Shaping a nanobody to a response regulator

How does a binder grip a surface rich in lysines, carboxylates and polar groups, with only scattered hydrophobic side chains? Covering polar atoms strips away their water, a cost that good fit and new hydrogen bonds must repay. That is the problem at this site, formed by helices, loops and a short stretch of strand on a two-component system response regulator (possibly one domain of it) from Candidatus Omnitrophica bacterium CG11_big_fil_rev_8_21_14_0_20_42_13.

Target: MTDKKRILIVEDEKAMVDMLTIRLAKDGNYEIISAYDGQEGLQMAQKQNPDLIILDLMLPKLDGYKVCRMLKFSDIHKNIPIIIYSARTQEHDKKLAQECGADAYIPKTLGQSVLVDKIKKILSS

Starting nanobody: QVQLQESGGGLVQPGGSLRLSCAASGLTYSIKAMGWFRQAPGKEREFVAMIRSRGGSTDYADSVKGRFTISRDNGKNTVYLQMDSLKPEDTAVYYCAAQVWLNVRPTSEEEWDSWGQGTQVTVSS

A model of the two together, with the target as the first chain:
């Protein structure tokens, strides 16, 4: 029985990771794992094989676009859903998220409820 | 960013068969699903069928279940719509469409990001 989904949060701001972790724990039966830079995020995605990744774009060491692109170019990992959760809101940024193969793009300005609803829909499909 | 080209339309007798093709080009790795809509004269565009890139799952409109089959060529980003047991009611312009974001309401045309120009299918005795 595999009813607990593993979510990887890749976000360099610890306060944001803590807030998302608390919010997701209230909302569902999830196992939350976290990475605080792009290199760590890529390694954890490859090693831990999460069911979904929440990915910030502005990350130290390896930016979120590169993390997304590297995972989506992998036959093994390309099917892991990636939600870009970003403070960047311009159309150019959304186009780059599409070009790296992201599955969804959610501005942080829309709030955590929008993100949580998207996670539920993706993981229940 | 994603361009779609339909082919295979034509005139066929009731009970006959046609196979439509749709080739995608451009940022094809960003495609999350491909599908078909149709529009008869004086009617709204309606969902016909879709196939998801992840897992290859399919959905069909009730009016075509058992008669139409959607499939894809894994290597070429081409989808096919095999239309069997055609009826005069199937007469329409058939449009290929692609999703570049994961969406939850596949029957709504607003959830589709790229469209082909359409190919005419006429079922007439």
């Amino acid at each position: 029985m595999t009813d607990k989904k593993r979510i990887l949060i890749v976000e360099d701001e610890k306060a944001m990771v803590d807030m998302l972790t608390i919010r997701l724990a209230k909302d569902g039966n999830y196992e939350i794992i976290s990475a605080y830079d792009g290199q760590e995020g890529l390694q954890m995605a490859q090693k831990q094989n999460p069911d979904l990744i929440i990915l910030d774009l502005m990350l130290p060491k390896l930016d979120g676009y590169k993390v997304c692109r590297m995972l989506k170019f992998s036959d093994i990992h390309k099917n892991i859903p990636i939600i870009i959760y970003s403070a960047r809101t311009q159309e150019h940024d959304k186009k780059l998220a599409q070009e790296c193969g992201a599955d969804a793009y959610i501005p942080k300005t829309l709030g955590q409820s929008v993100l949580v609803d998207k996670i539920k829909k993706i993981l229940s499909s | 960013q994603v361009q779609l080209q339909e082919s295979g339309g034509g005139l066929v007798q009731p009970g006959g068969s046609l196979r439509l093709s749709c080739a995608a080009s451009g940022l094809t790795y960003s495609i999350k699903a491909m599908g078909w809509f149709r529009q008869a004269p004086g009617k709204e565009r309606e969902f016909v069928a879709m196939i998801r890139s992840r897992g290859g799952s399919t959905d069909y409109a009730d009016s075509v279940k058992g008669r139409f089959t959607i499939s894809r060529d894994n290597g070429k980003n081409t989808v096919y719509l095999q239309m069997d047991s055609l009826k005069p009611e199937d007469t329409a312009v058939y449009y290929c469409a692609a999703q570049v974001w994961l969406n939850v309401r596949p029957t709504s045309e607003e959830e589709w990001d790229s469209w082909g120009q359409g190919t005419q299918v006429t079922v007439s005795s």

All structures and binding outcomes here come from computation, not measurement. Numbering runs sequentially along each chain rather than following an antibody scheme. Swaps are always in the binder, and each mutant is built from and compared with the best design so far.

1. What does Y29H/R54K/L102T, one swap in each CDR, do to binding? Result: The modelled interaction gets weaker, and no reliable pose emerges. In the starting design, Y29 hydrogen-bonds to target R69 and the E99 backbone, R54 rests on target N79 and P81, and L102 lies against target D103 and I122. Shorter side chains may fall short of these partners.

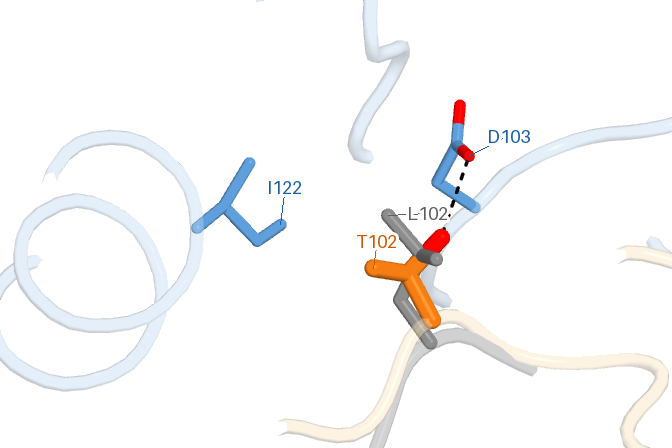
L102T near target D103 and I122, with the old side chain gray, the new one orange and target residues blue. Only one of the repeated predictions is pictured each time, with dashes for its possible hydrogen bonds; only those that persist from model to model count as bonds in the text.

2. What about V104N alone, in CDR3? Result: This swap is expected to enhance affinity and is carried forward. Valine leans on target K121, whereas asparagine only grazes target K118, and binder R54 loses its packing with target N79. A polar amide plausibly suits these lysines, though the contacts hardly explain the gain.

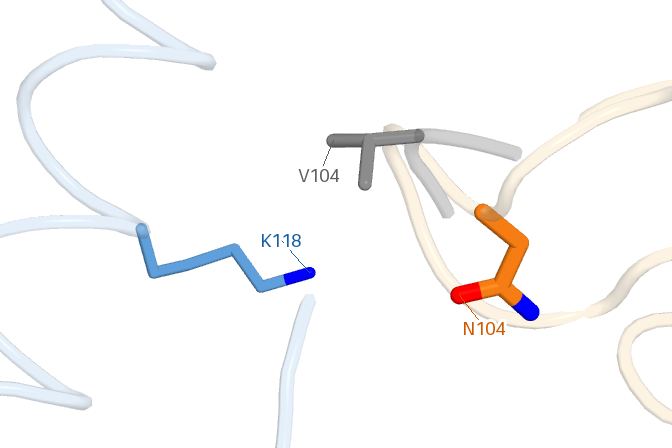
V104N near target K118, with the old binder laid onto the new pose.

3. How does L27T/Y29L/L102Y fare, in CDR1 and CDR3? Result: Affinity is expected to fall sharply, with no dependable pose. L27 only brushes the target, but Y29 meets target F73 and hydrogen-bonds to the E99 backbone, which a leucine side chain cannot do. Tyrosine may also crowd position 102, whose backbone bonds to target D103 and K118.

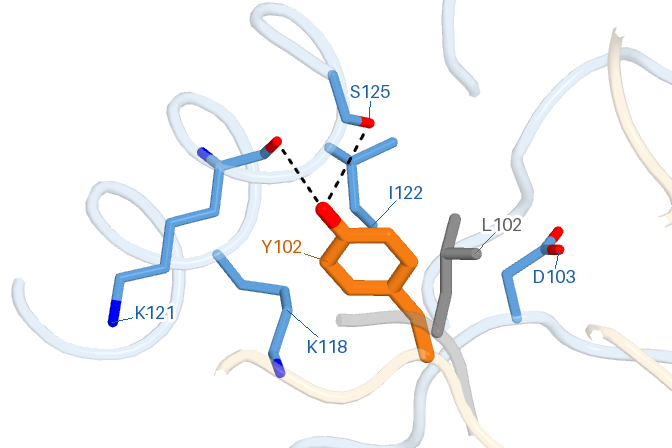
L102Y with target D103, K118, K121, I122 and S125.

4. And S30I/R54L/V100L, spread over all three loops? Result: The modelled interaction strengthens, making this the best design so far. I30 settles against target Q98, which serine hardly reaches, and L100 keeps valine's contact there. L54 trades arginine's hydrogen bond to the target N79 backbone for packing against that residue. Added nonpolar contact may outweigh both Y29's lost packing with target E99 and K32's new proximity to the like-charged target K72.

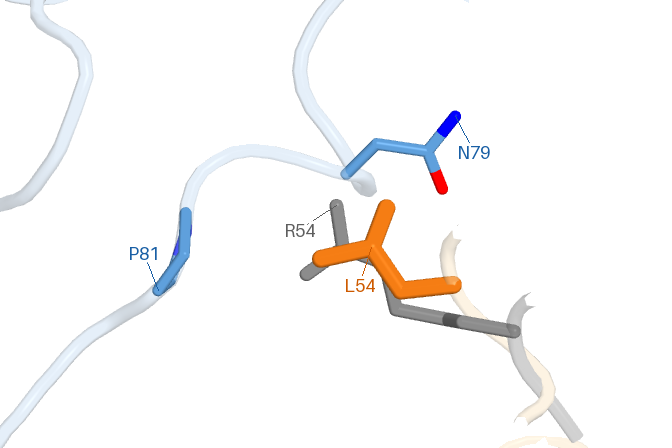
R54L beside target N79 and P81.

5. What follows from Y29L/I30L/L100I, in CDR1 and CDR3? Result: A large drop in affinity is predicted, and the pose becomes uncertain. The isomer swaps change the branching of two side chains touching target Q98. Y29L again removes the ring beside target F73 and its hydroxyl, a plausible but unproven cause.

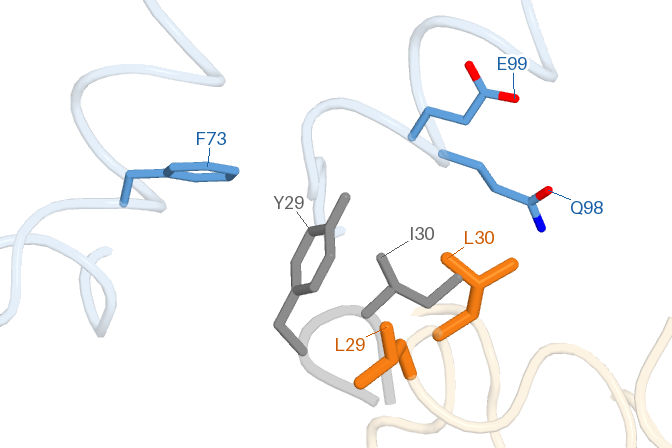
I30L and Y29L with target F73, Q98 and E99.

6. Which way does I30Y/K32R/N104I go, in the same two loops? Result: The modelled interaction gets much weaker and has no trustworthy geometry. K32 makes a salt bridge with target D103 and a hydrogen bond to the G101 backbone; arginine keeps the charge but may not fit. The mutant also adds bulk beside target Q98 and removes the amide beside K121.

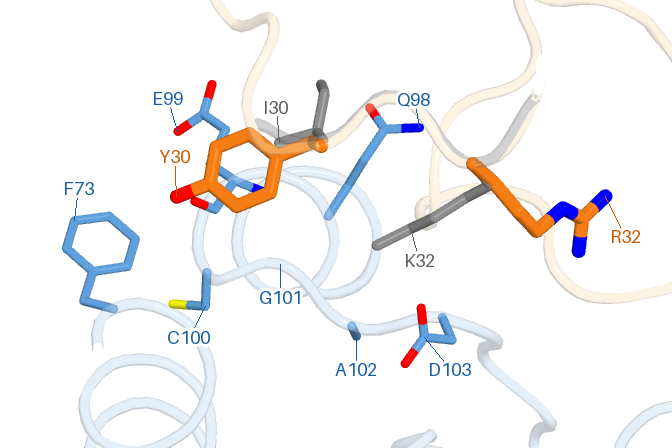
I30Y and K32R laid onto the earlier pose, with target F73 and Q98 through D103.

7. What comes of L27Q/L54E/L102M, one swap per loop? Result: The combination is expected to reduce affinity. M102 preserves leucine's contacts, Q27 loosens the contact with target E99, and E54 still touches target N79. Partly burying a carboxylate without a positive partner could be costly.

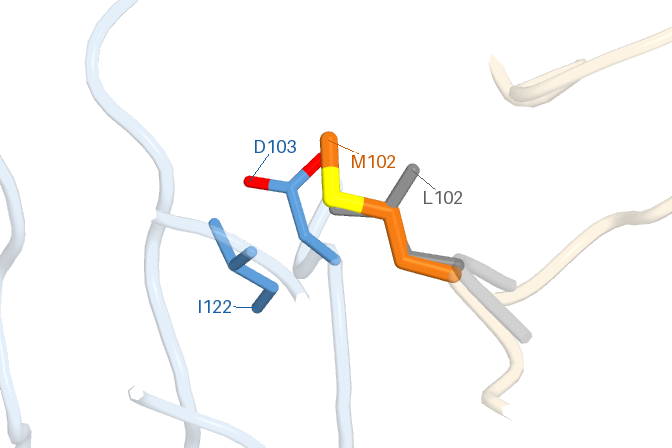
L102M against target D103 and I122.

8. How about K32H/W101Q/L102H, in CDR1 and CDR3? Result: Predicted affinity falls steeply, and the binder finds no convincing placement. W101 spreads across target K94, Q98 and A102 through Y105, an area glutamine could scarcely cover. The histidines also replace the salt-bridging lysine and the leucine beside target I122, so blame cannot be apportioned.

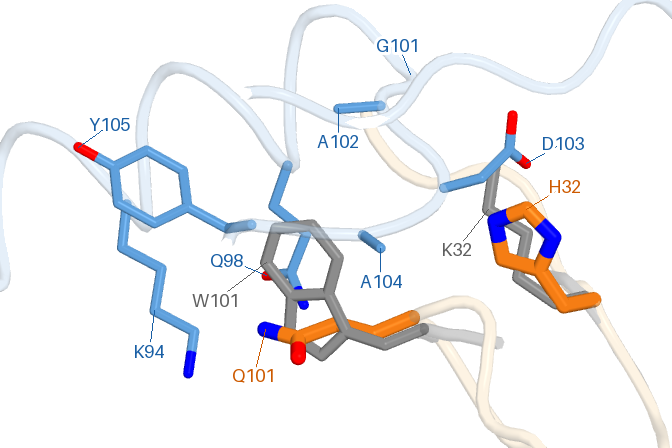
W101Q and K32H laid onto the earlier pose, with target K94, Q98 and G101 through Y105.

9. What happens with K32S/L100F/L102F, again in CDR1 and CDR3? Result: The modelled interaction weakens greatly, leaving no clear pose. Serine cannot replace lysine's salt bridge to target D103. Rigid rings may also fit poorly where the leucines meet target Q98 and I122.

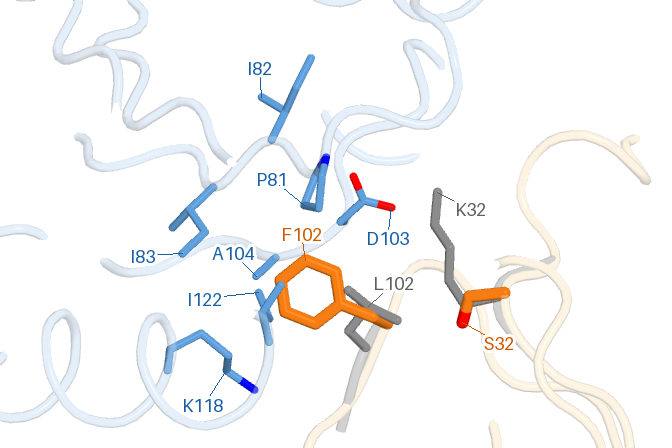
L102F and K32S laid onto the earlier pose, with target P81, I82, I83, D103, A104, K118 and I122.

10. What of L102M/N103E/W112Y, all within CDR3? Result: These swaps are expected to enhance affinity, and all are kept. Binder N103 only skims target K118, whereas E103 forms a salt bridge with it, the likeliest source of the gain. M102 retains leucine's packing and backbone bonds, and neither residue at 112 makes lasting target contact.

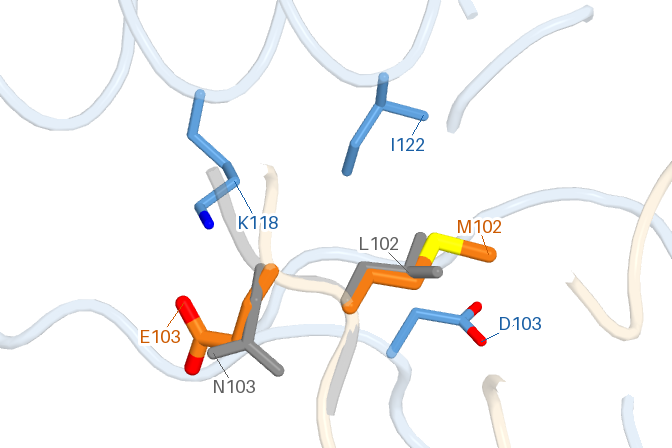
L102M and N103E with target D103, K118 and I122.

11. How does I30L/L54I/N104T, across the three loops, compare? Result: The modelled interaction gets weaker. L30 still meets target Q98, and T104 touches target K118 as well as K121. I54 keeps target N79 but loses P81, which leucine reaches in the best design so far. Branching near the backbone may fit less well here.

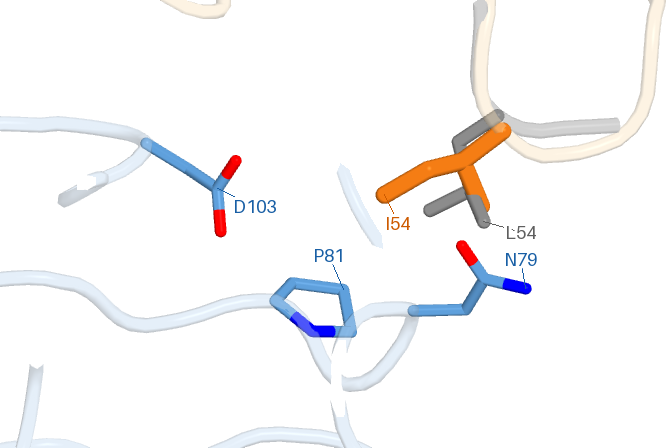
L54I with target N79, P81 and D103.

12. Where does Y29F/L54I/L100F, also spanning all three, land? Result: It is expected to reduce affinity greatly. F29 lacks tyrosine's hydrogen bond and moves from target F73 to Q98 and E99, while binder I30 leaves target Q98 for F73 and G101. F100 presses more closely on target Q98, and I54 again misses P81. The rearrangement suggests that tyrosine's hydroxyl helps position CDR1.

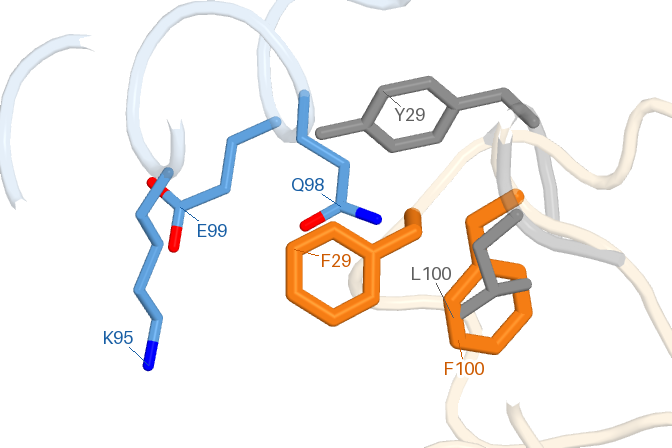
Y29F and L100F with target K95, Q98 and E99, the old binder laid onto the new pose.

13. What is the effect of I30W/K32Y/E103D, in CDR1 and CDR3? Result: The modelled interaction is far weaker, with no well-defined pose. Both salt bridges are at stake: tyrosine offers target D103 no charge, and the shorter aspartate may not reach target K118. Tryptophan could also crowd target Q98.

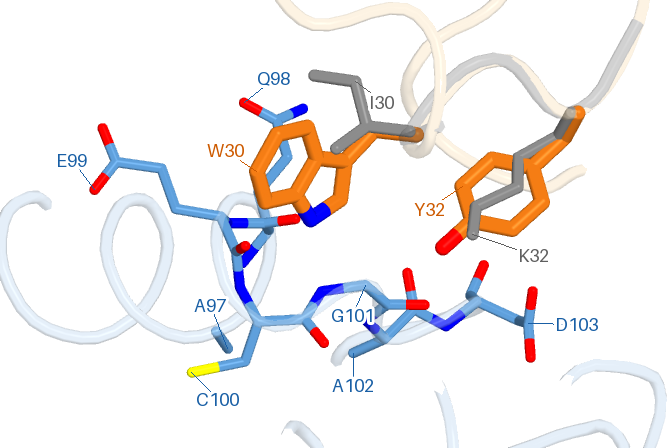
K32Y and I30W laid onto the earlier pose, with target A97 through D103.

14. And L27Y/M102F/N104W, which places aromatics in CDR1 and CDR3? Result: A steep loss of affinity is expected, and placement is unreliable. L27 hardly reaches target E99, but M102 and N104 lie against target I122 and K121, respectively. Large rings there might displace the CDR3 backbone from its hydrogen-bond partners.

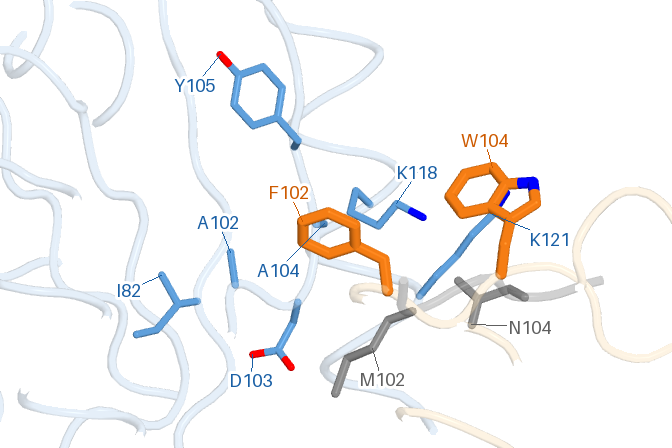
M102F and N104W laid onto the earlier pose, with target I82, A102 through Y105, K118 and K121.

15. What does L27Q/R105S/E109P bring to those two loops? Result: The modelled interaction gets stronger, and the mutant becomes the best design so far. Q27 brushes target E99 as leucine does, and positions 105 and 109 make no steady contact before or after. Binder N104 exchanges packing against target K121 for a backbone hydrogen bond, perhaps reflecting a reshaped loop. With L27Q and L102M now both accepted, L54E looks the likeliest culprit in mutant 7.

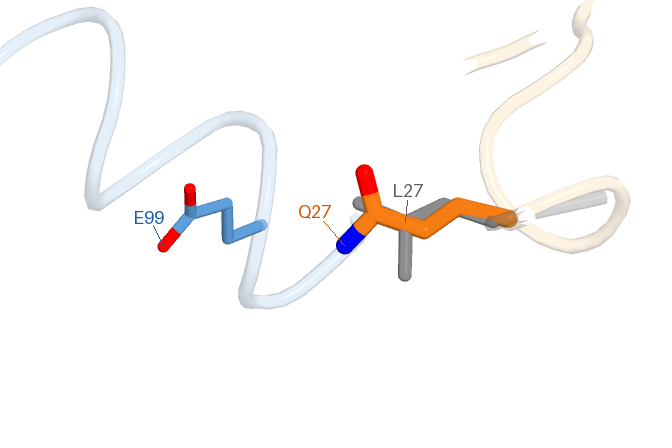
L27Q near target E99.

16. What does S57L do on its own, in CDR2? Result: It is expected to reduce affinity. Either side chain only grazes target S125, so leucine gains no useful packing. Binder N104 reverts from its backbone hydrogen bond to simple contact with target K121, which may account for the loss.

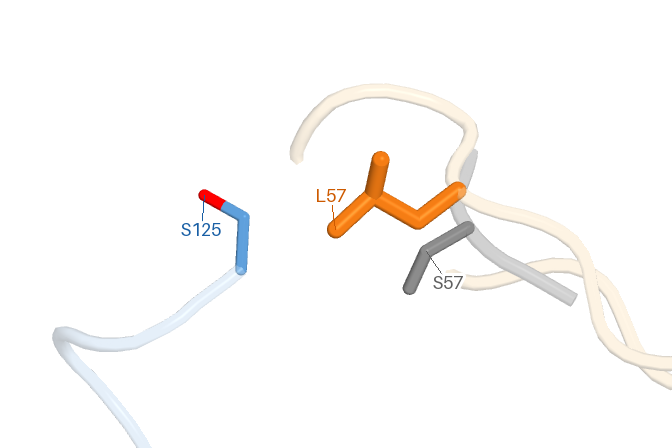
S57L near target S125.

17. How does R52F, also in CDR2, affect binding? Result: The modelled interaction becomes much weaker. Arginine sits near the like-charged target K121, yet phenylalanine makes no stable contact, and the N104 backbone bond to that lysine disappears. The contacts do not explain so large a loss; arginine may support the loops' shape.

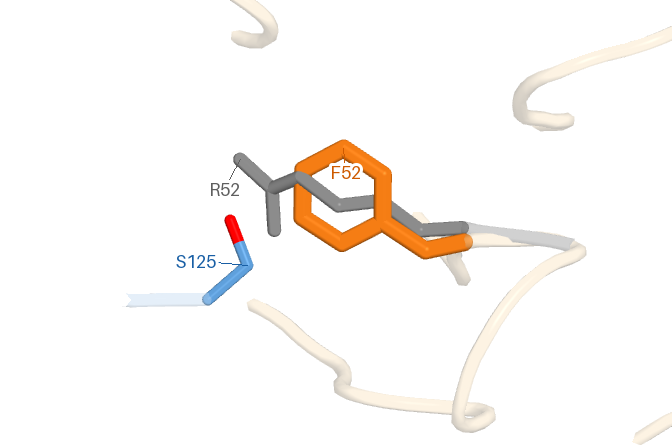
R52F near target S125.

The overall best is mutant 15, carrying L27Q/S30I/R54L/V100L/L102M/N103E/V104N/R105S/E109P/W112Y. It is predicted to bind far more strongly than the start, with moderate confidence in its interface.

Final nanobody: QVQLQESGGGLVQPGGSLRLSCAASGQTYIIKAMGWFRQAPGKEREFVAMIRSLGGSTDYADSVKGRFTISRDNGKNTVYLQMDSLKPEDTAVYYCAAQLWMENSPTSPEEYDSWGQGTQVTVSS

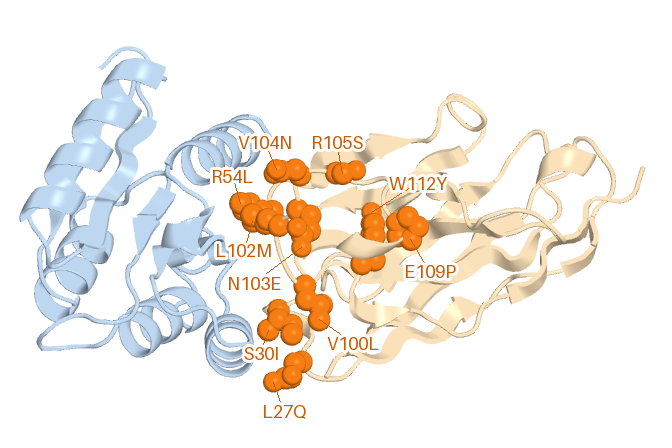
The final complex, with the target pale blue, the binder pale orange and side chains that differ from the start as orange spheres.

What does this target want? In CDR3, the predictions favor W101 lying across the target surface from K94 to Y105, and leucine or methionine at 102, touching target I122 while its backbone bonds to target D103 and K118. Polar N104 suits target K118 and K121. E103 arrives with a salt bridge to target K118, though that is not among the final model's main contacts. In CDR1, the predictions favor Y29 for its ring and hydroxyl, I30 against target Q98, and K32 paired with target D103. In CDR2, they favor L54 on target N79 and P81, small S57, and R52 despite its charge.

They disfavor replacing Y29, K32 or W101, putting rings at 30, 100, 102 or 104, and placing an acid at 54, although these lessons all come from combined swaps. Only V104N, S57L and R52F are tested alone, and the last warns against removing a residue merely because its charge looks unfavorable.